Scientist: The chemical problem here is a mixed surface. Much of it is helix, with small alanines and serines beside an isoleucine, and basic side chains lie around them. What should a binder place against each part? The target is a winged helix-turn-helix transcriptional regulator from Candidatus Helarchaeota archaeon, possibly one domain of it, and the binder is a 75-residue minibinder.
Target sequence: MEELIDPIVLFLKVLADSTRLKIIELLKNTEMTANDIELKLNKSQSTTSQQLSKLIAADILQVRREGVKKFYSIKHPEIFTVLSSVNSYISSRDKEKIEDIASKDIIDTLH
Starting binder: MTLQELTLDYFERPGDRHPEARRRMAAGYLYAEDDEDEEAERAFDRAIEYLEEEGLEEFAEFGREIRRAFREERQ

Predicted structure:
């Protein structure tokens, strides 16, 4: 019982960051190097590296190596189902603002 | 090597997957990144104990190295 709660808390903590959610959205249906992600986010190398490391540790992203390059991608596409469910819950409380996260960038919704 | 570099080397290995051990080591790192040191220490200890009990000594040694790096960064 207690161990089930700890994994949920840690997972939610990882999702509770606008930059990490933007990274997840950027990688939908594609893979990118860290440099590509930096440029898309307009964030520093150190910030991007730290956010990627948390997403890797949480098993949300995976890495494919090609020589010295690392290509990041979504490991389990079910993450988008999780995010859509969160949007559905929020939308049920505010019917006037309902838009499907899948039809709209999840990261844009959280700005 | 920093805690972050050591930990990522561990998580990026495809063939080094023991789901329970990975989850516990990741918990240690994630707690450490949030400066929750007591939780991080406990999570690292649990992961290492699991690996030792399963007879996975090479991975246990890796886990002990990561825990050492964590402790050194907190001194």
């Amino acid at each position: 019982m207690e161990e089930l709660i700890d994994p949920i808390v840690l997972f939610l903590k990882v999702l509770a960051d606008s930059t990490r959610l933007k990274i997840i959205e950027l990688l939908k249906n594609t893979e990118m190097t860290a440099n590509d992600i930096e440029l898309k986010l307009n964030k520093s190398q150190s910030t991007t590296s730290q956010q990627l490391s948390k997403l890797i540790a949480a098993d949300i992203l995976q890495v494919r190596r090609e020589g010295v390059k690392k290509f990041y991608s979504i490991k389990h596409p079910e993450i988008f189902t999780v995010l859509s469910s969160v949007n559905s819950y929020i939308s049920s409380r505010d019917k006037e603002k309902i838009e499907d996260i899948a039809s709209k960038d999840i990261i844009d919704t959280l700005h | 090597m920093t805690l972050q570099e050591l930990t990522l080397d561990y998580f990026e290995r495809p063939g080094d997957r023991h789901p329970e051990a990975r989850r516990r080591m990741a918990a240690g790192y994630l707690y450490a990144e949030d400066d929750e040191d007591e939780e991080a220490e406990r999570a690292f200890d649990r992961a290492i104990e699991y690996l030792e009990e399963e007879g996975l000594e090479e991975f246990a040694e890796f886990g002990r190295e990561i825990r050492r790096a964590f402790r050194e960064e907190r001194q």

Colleague: In the starting model, binder helices 1 and 2 do most of the work. F11 and L8 cover target I56, L30 lies over target A57 and A58, and binder acids face target K13, R65 and K70. Every structure, contact and change in binding we discuss is a model's prediction, not a laboratory observation.

Scientist: Take R22L/L30P first, both in binder helix 2. What happens?

Colleague: The pair is predicted to be harmful. Before, R22 pairs with target D59 and its side chain H-bonds to the backbone of I56 and A57, while L30 packs against V14, K54, A57 and A58. Afterwards the model finds no dependable placement for either new residue. Leucine cannot replace arginine's charge and proline tends to disrupt helices, so either could plausibly contribute; this variant cannot separate them. The start remains the best design so far.

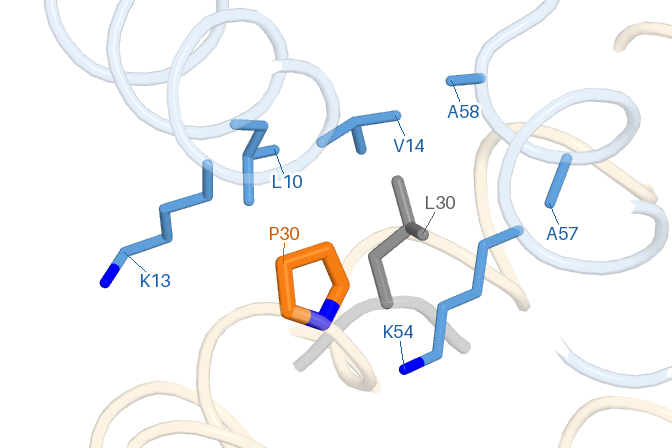
Close-up of L30P, with the old side chain gray, the new one orange and target residues L10, K13, V14, K54, A57 and A58 blue. In every panel, a dashed line is a polar contact in that particular model; the text follows the consensus of the predictions, so the two can differ.

Scientist: Next is F11L in helix 1, where the phenylalanine packs on target I56 and A57. Does a smaller hydrophobic residue serve?

Colleague: It is computed to be strongly unfavorable, so F11 stays. The model gives L11 no trustworthy position, which leaves no new contacts to compare. Leucine is still hydrophobic, and the contacts don't explain so large a drop.

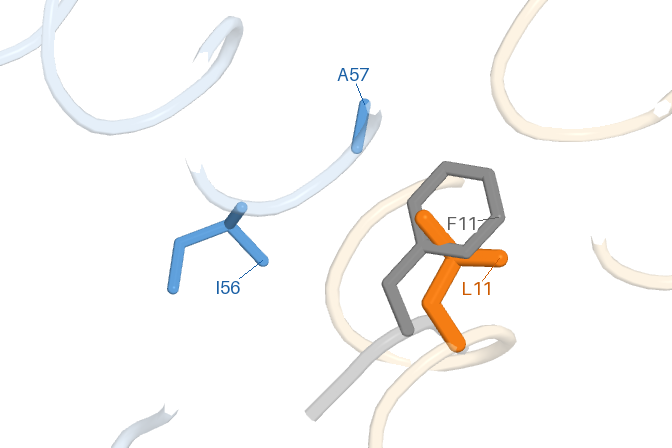
Close-up of F11L, the variant laid onto the earlier design's pose, with target residues I56 and A57.

Scientist: What about Q4E/E33M? Q4 is in helix 1, near target S49 and S53; E33 is in helix 2, near Q50 and K54.

Colleague: Together they look harmless, scoring about level with the best design so far, and they aren't carried forward. E4 keeps the H-bond to S49 and the packing on S53. M33 loses the H-bond to Q50 but still packs on K54, perhaps because methionine is about as long as glutamate.

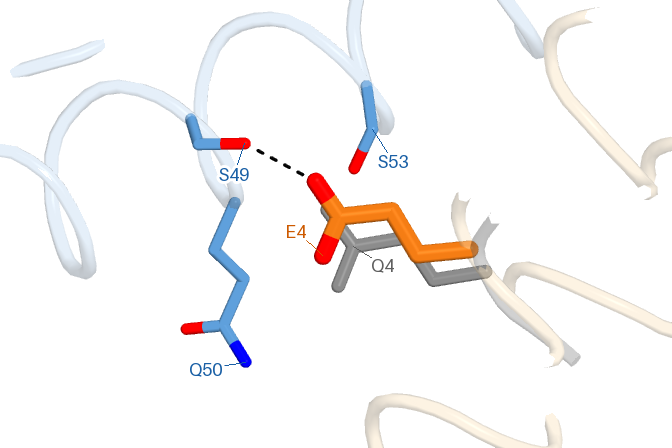
Close-up of Q4E, with target residues S49, Q50 and S53.

Scientist: Now Y10F/A26G. Y10, in helix 1, has no steady target contact; A26, in helix 2, packs on target A57.

Colleague: The modelled interface improves, and both substitutions are carried forward. F10 still has no steady contact, G26 only grazes A57, and Q4 gains an H-bond to S53. Removing a methyl group at 26 may let the helices sit more comfortably, but the pair was changed together, so neither gets the credit.

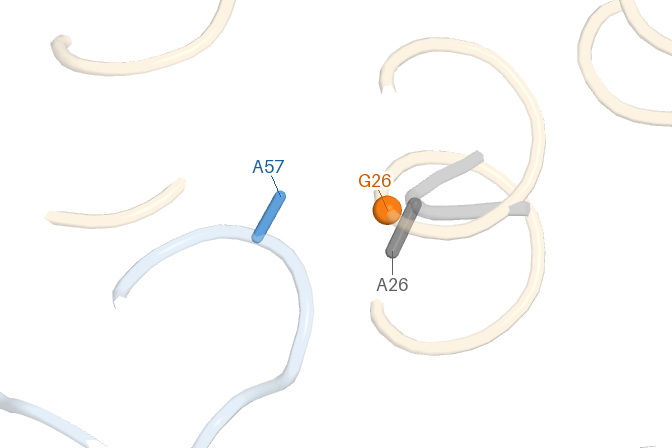
Close-up of A26G, with target residue A57.

Scientist: With glycine now at 26, what does G26I do?

Colleague: It is much less likely to bind, by the model, and glycine stays. G26 had only a light touch on target A57; I26 has no reliable modelled position at all. The likely reason is size: isoleucine is far bulkier than glycine or alanine.

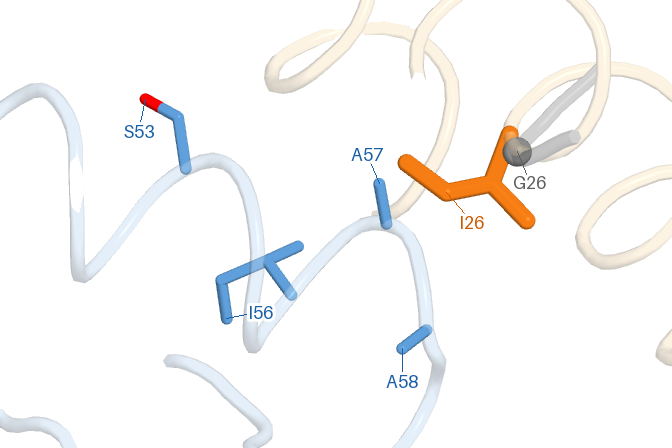
Close-up of G26I, the variant laid onto the earlier design's pose, with target residues S53, I56, A57 and A58.

Scientist: Back to position 11, but larger: F11W?

Colleague: It scores far below the best design so far, so F11 remains. Both phenylalanine and tryptophan pack on target I56 and A57, so the listed contacts look unchanged. Tryptophan's extra bulk may be poorly accommodated there, though that is an inference.

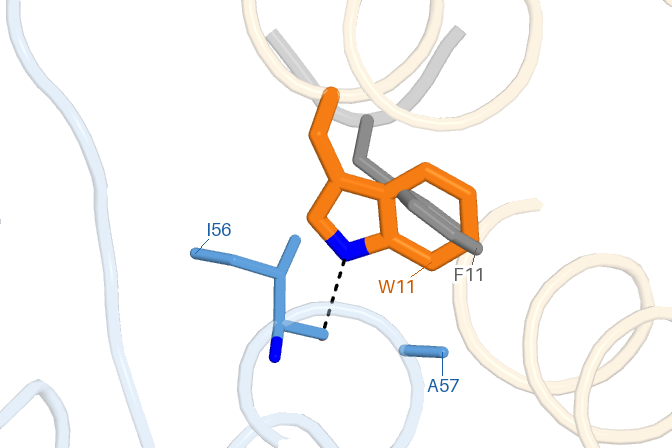
Close-up of F11W, with target residues I56 and A57.

Scientist: E33D keeps the acid in helix 2 but shortens it. Is that enough?

Colleague: No, it is predicted to be harmful, and E33 is retained. D33 loses the H-bond to target Q50, yet it packs on K54 and gains a salt bridge with it. Since methionine also lost the Q50 bond without a predicted penalty, albeit alongside Q4E, the shorter side chain may matter more than that bond.

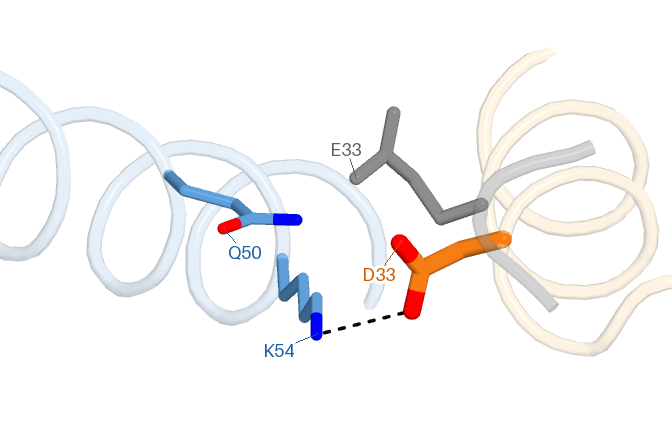
Close-up of E33D, with target residues Q50 and K54.

Scientist: Could a smaller neighbor make room for the tryptophan? F11W/A27G adds a trimmed residue in helix 2, where A27 lightly touches target L10.

Colleague: The modelled interface deteriorates badly again, and neither substitution is kept. W11 packs on I56 and A57 and its side chain even H-bonds to the backbone of I56; G27 touches L10 as lightly as alanine did. The added H-bond doesn't rescue the variant, which again fits tryptophan being too large.

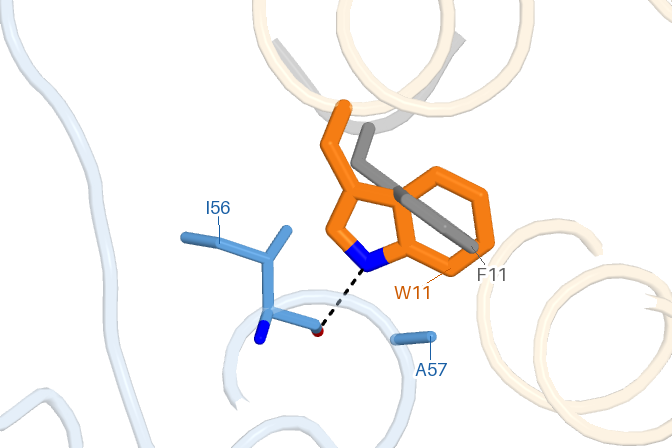
Close-up of F11W in the variant that also carries A27G, with target residues I56 and A57.

Scientist: R46N is in helix 3, where R46 forms a salt bridge with target E2. Does losing the charge matter?

Colleague: Barely, if at all: the variant scores about level, and R46 stays in the best design so far. N46 has no steady target contact. Elsewhere, Q4's side chain H-bonds to the backbone of S49 and binder D16 pairs with target K75, which may offset the lost salt bridge.

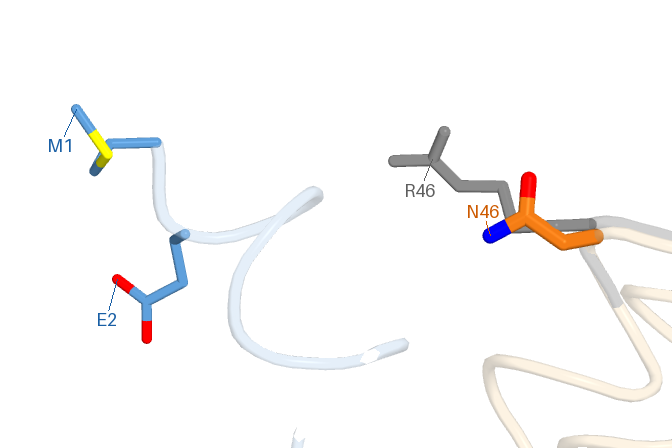
Close-up of R46N, with target residues M1 and E2.

Scientist: F11L deserves another look, now that F10 and G26 are in place. Same result?

Colleague: This time it is computed to be favorable, and L11 is carried forward. Phenylalanine packed on target I56 and A57; leucine keeps only A57. The background differs from the first attempt by Y10F/A26G, so one or both presumably change how leucine is received, but the contacts don't show how.

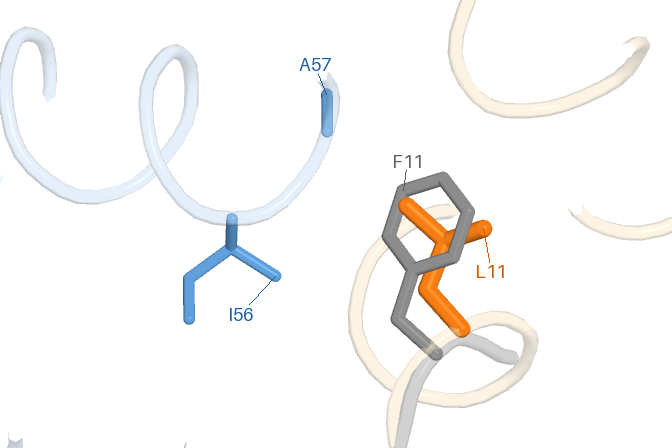
Close-up of F11L in the design carrying F10 and G26, with target residues I56 and A57.

Scientist: P14L is near the end of helix 1, and P14 has no steady target contact. Can it matter?

Colleague: It is predicted to be helpful, and L14 is carried forward. L14 doesn't contact the target either. Nearby, E12 keeps its salt bridge with target R65 and now packs on it, but gives up V63 and the salt bridge with K70. Leucine suits a helix better than proline does, so the gain may come from the binder's own shape.

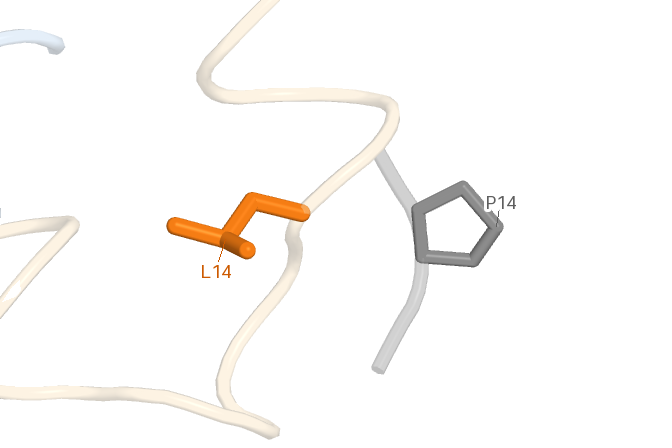
Close-up of P14L, the old binder laid onto the new pose, with no target residue close enough to be drawn.

Scientist: L30P appeared earlier only beside R22L. What does it do alone?

Colleague: It is far less likely to bind, by the model, so L30 stays. The leucine packs on target L10, V14, K54, A57 and A58, while P30 gets no confident placement. Proline's poor fit within a helix is the probable cause, and here no second substitution shares the blame.

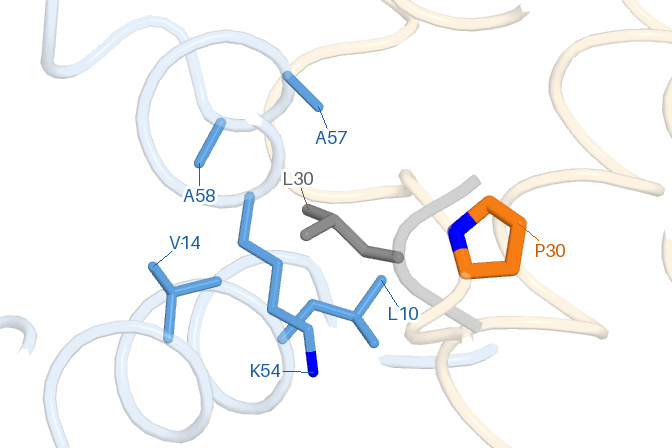
Close-up of L30P on its own, with target residues L10, V14, K54, A57 and A58.

Scientist: Q4L/L8E swaps polar and hydrophobic residues along helix 1. Q4 H-bonds to target S49 and S53, and L8 packs on S53 and I56. Does the exchange hold up?

Colleague: The variant scores below the best design so far, and neither change is kept. L4 still packs on S53 but loses both H-bonds. E8 gains an H-bond to S53 and a salt bridge with K70, but gives up its packing on I56. A charge is a poor substitute for leucine beside isoleucine, though the two effects can't be separated.

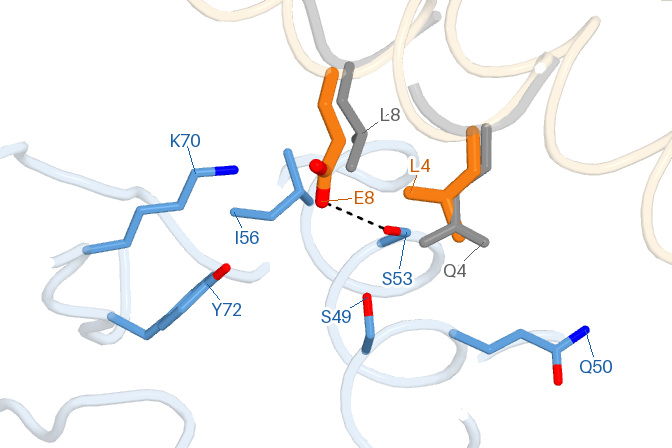
Close-up of Q4L/L8E, with target residues S49, Q50, S53, I56, K70 and Y72.

Scientist: E12K/E33L removes two acids, one in each of the first two helices. What follows?

Colleague: A large predicted loss, so both glutamates stay. E12 formed a salt bridge with target R65; K12 instead brings like charge close to it, a likely source of repulsion. L33 keeps K54 but loses the H-bond to Q50. New H-bonds from R22 and Y29 don't compensate, and the split between the substitutions is unknown.

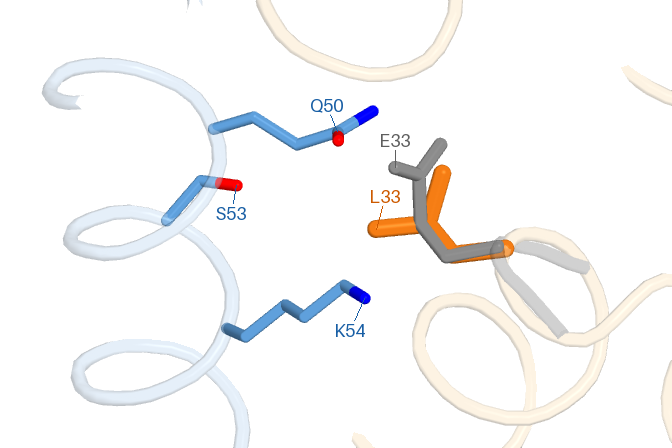
Close-up of E33L, with target residues Q50, S53 and K54.

Scientist: L11N keeps roughly leucine's size but makes position 11 polar. Is size sufficient?

Colleague: Apparently not: it is computed to be highly unfavorable, and L11 stays. Leucine packs on target A57, whereas N11 only brushes I56 and A57. A polar amide is probably a weak partner for these hydrophobic side chains.

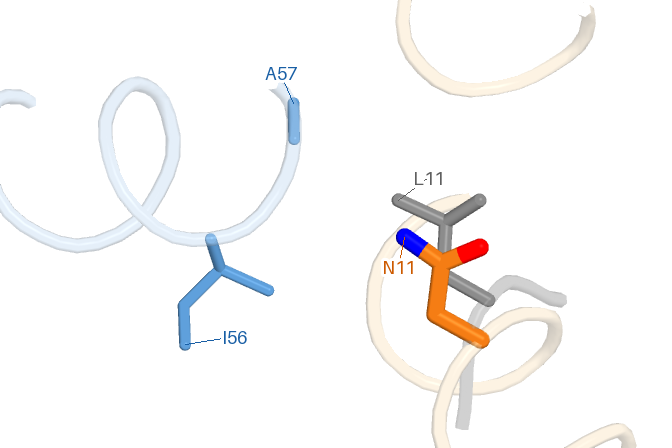
Close-up of L11N, with target residues I56 and A57.

Scientist: And E36D, in the loop after helix 2, where E36 pairs with target K13?

Colleague: Harmless, by the model: it scores about the same, and E36 is kept. D36 loses steady contact with the target, but binder D34 forms a salt bridge with K13 instead. A nearby acid seems able to take over the charge pairing.

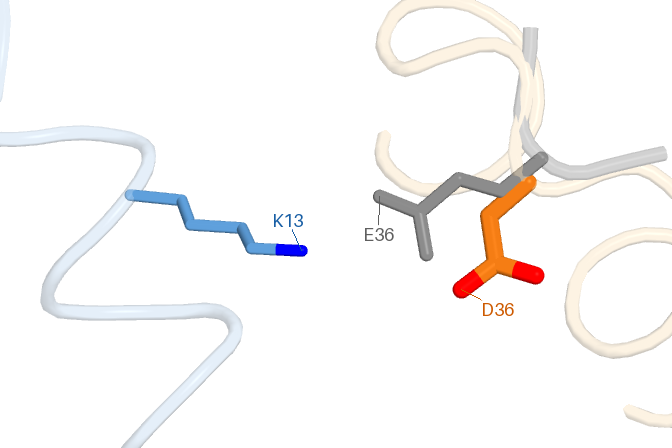
Close-up of E36D, with target residue K13.

Scientist: So which design stands at the end?

Colleague: The one carrying Y10F/F11L/P14L/A26G, which scores far above the start in the predictions.
Final design: MTLQELTLDFLERLGDRHPEARRRMGAGYLYAEDDEDEEAERAFDRAIEYLEEEGLEEFAEFGREIRRAFREERQ

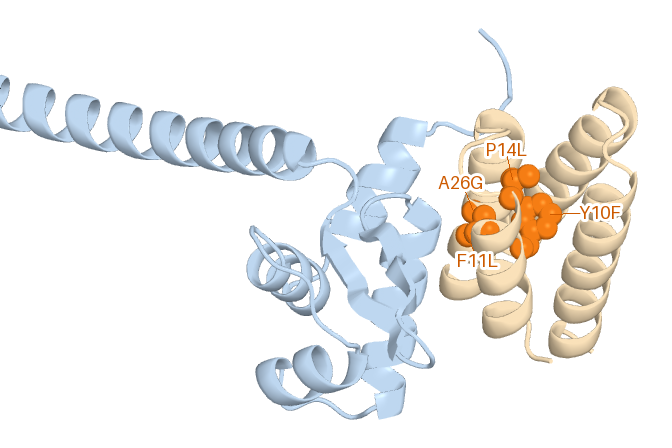
The whole final complex, with the target pale blue, the binder pale orange and the side chains that differ from the start shown as orange spheres.

Scientist: What does this target want from a binder, then?

Colleague: The predictions favor a compact hydrophobic center. L30 should remain a leucine over L10, V14, A57 and A58, and proline there should be avoided. Position 11 needs a hydrophobic side chain of moderate size: tryptophan and asparagine fare badly, and leucine beats phenylalanine only once F10 and G26 are present. Position 26 wants to be very small, with isoleucine strongly disfavored, although glycine's advantage over alanine was seen only together with Y10F.

Around that center, the predictions favor polar and acidic partners. Q4 serves S49 and S53, and L8 covers I56; replacing both at once is unfavorable. E12 suits R65, and a lysine there looks risky, though it was tried only with E33L. Position 33 seems to want a long side chain over K54: aspartate is worse, and methionine is tolerated alongside Q4E. R22 faces D59, but its own importance is unresolved.

Scientist: And where is there freedom?

Colleague: At R46 and E36, where the tested changes cost little while other contacts appear. Position 14 is a reminder that a residue away from the target can still matter, since leucine is predicted to be better than proline there without touching it.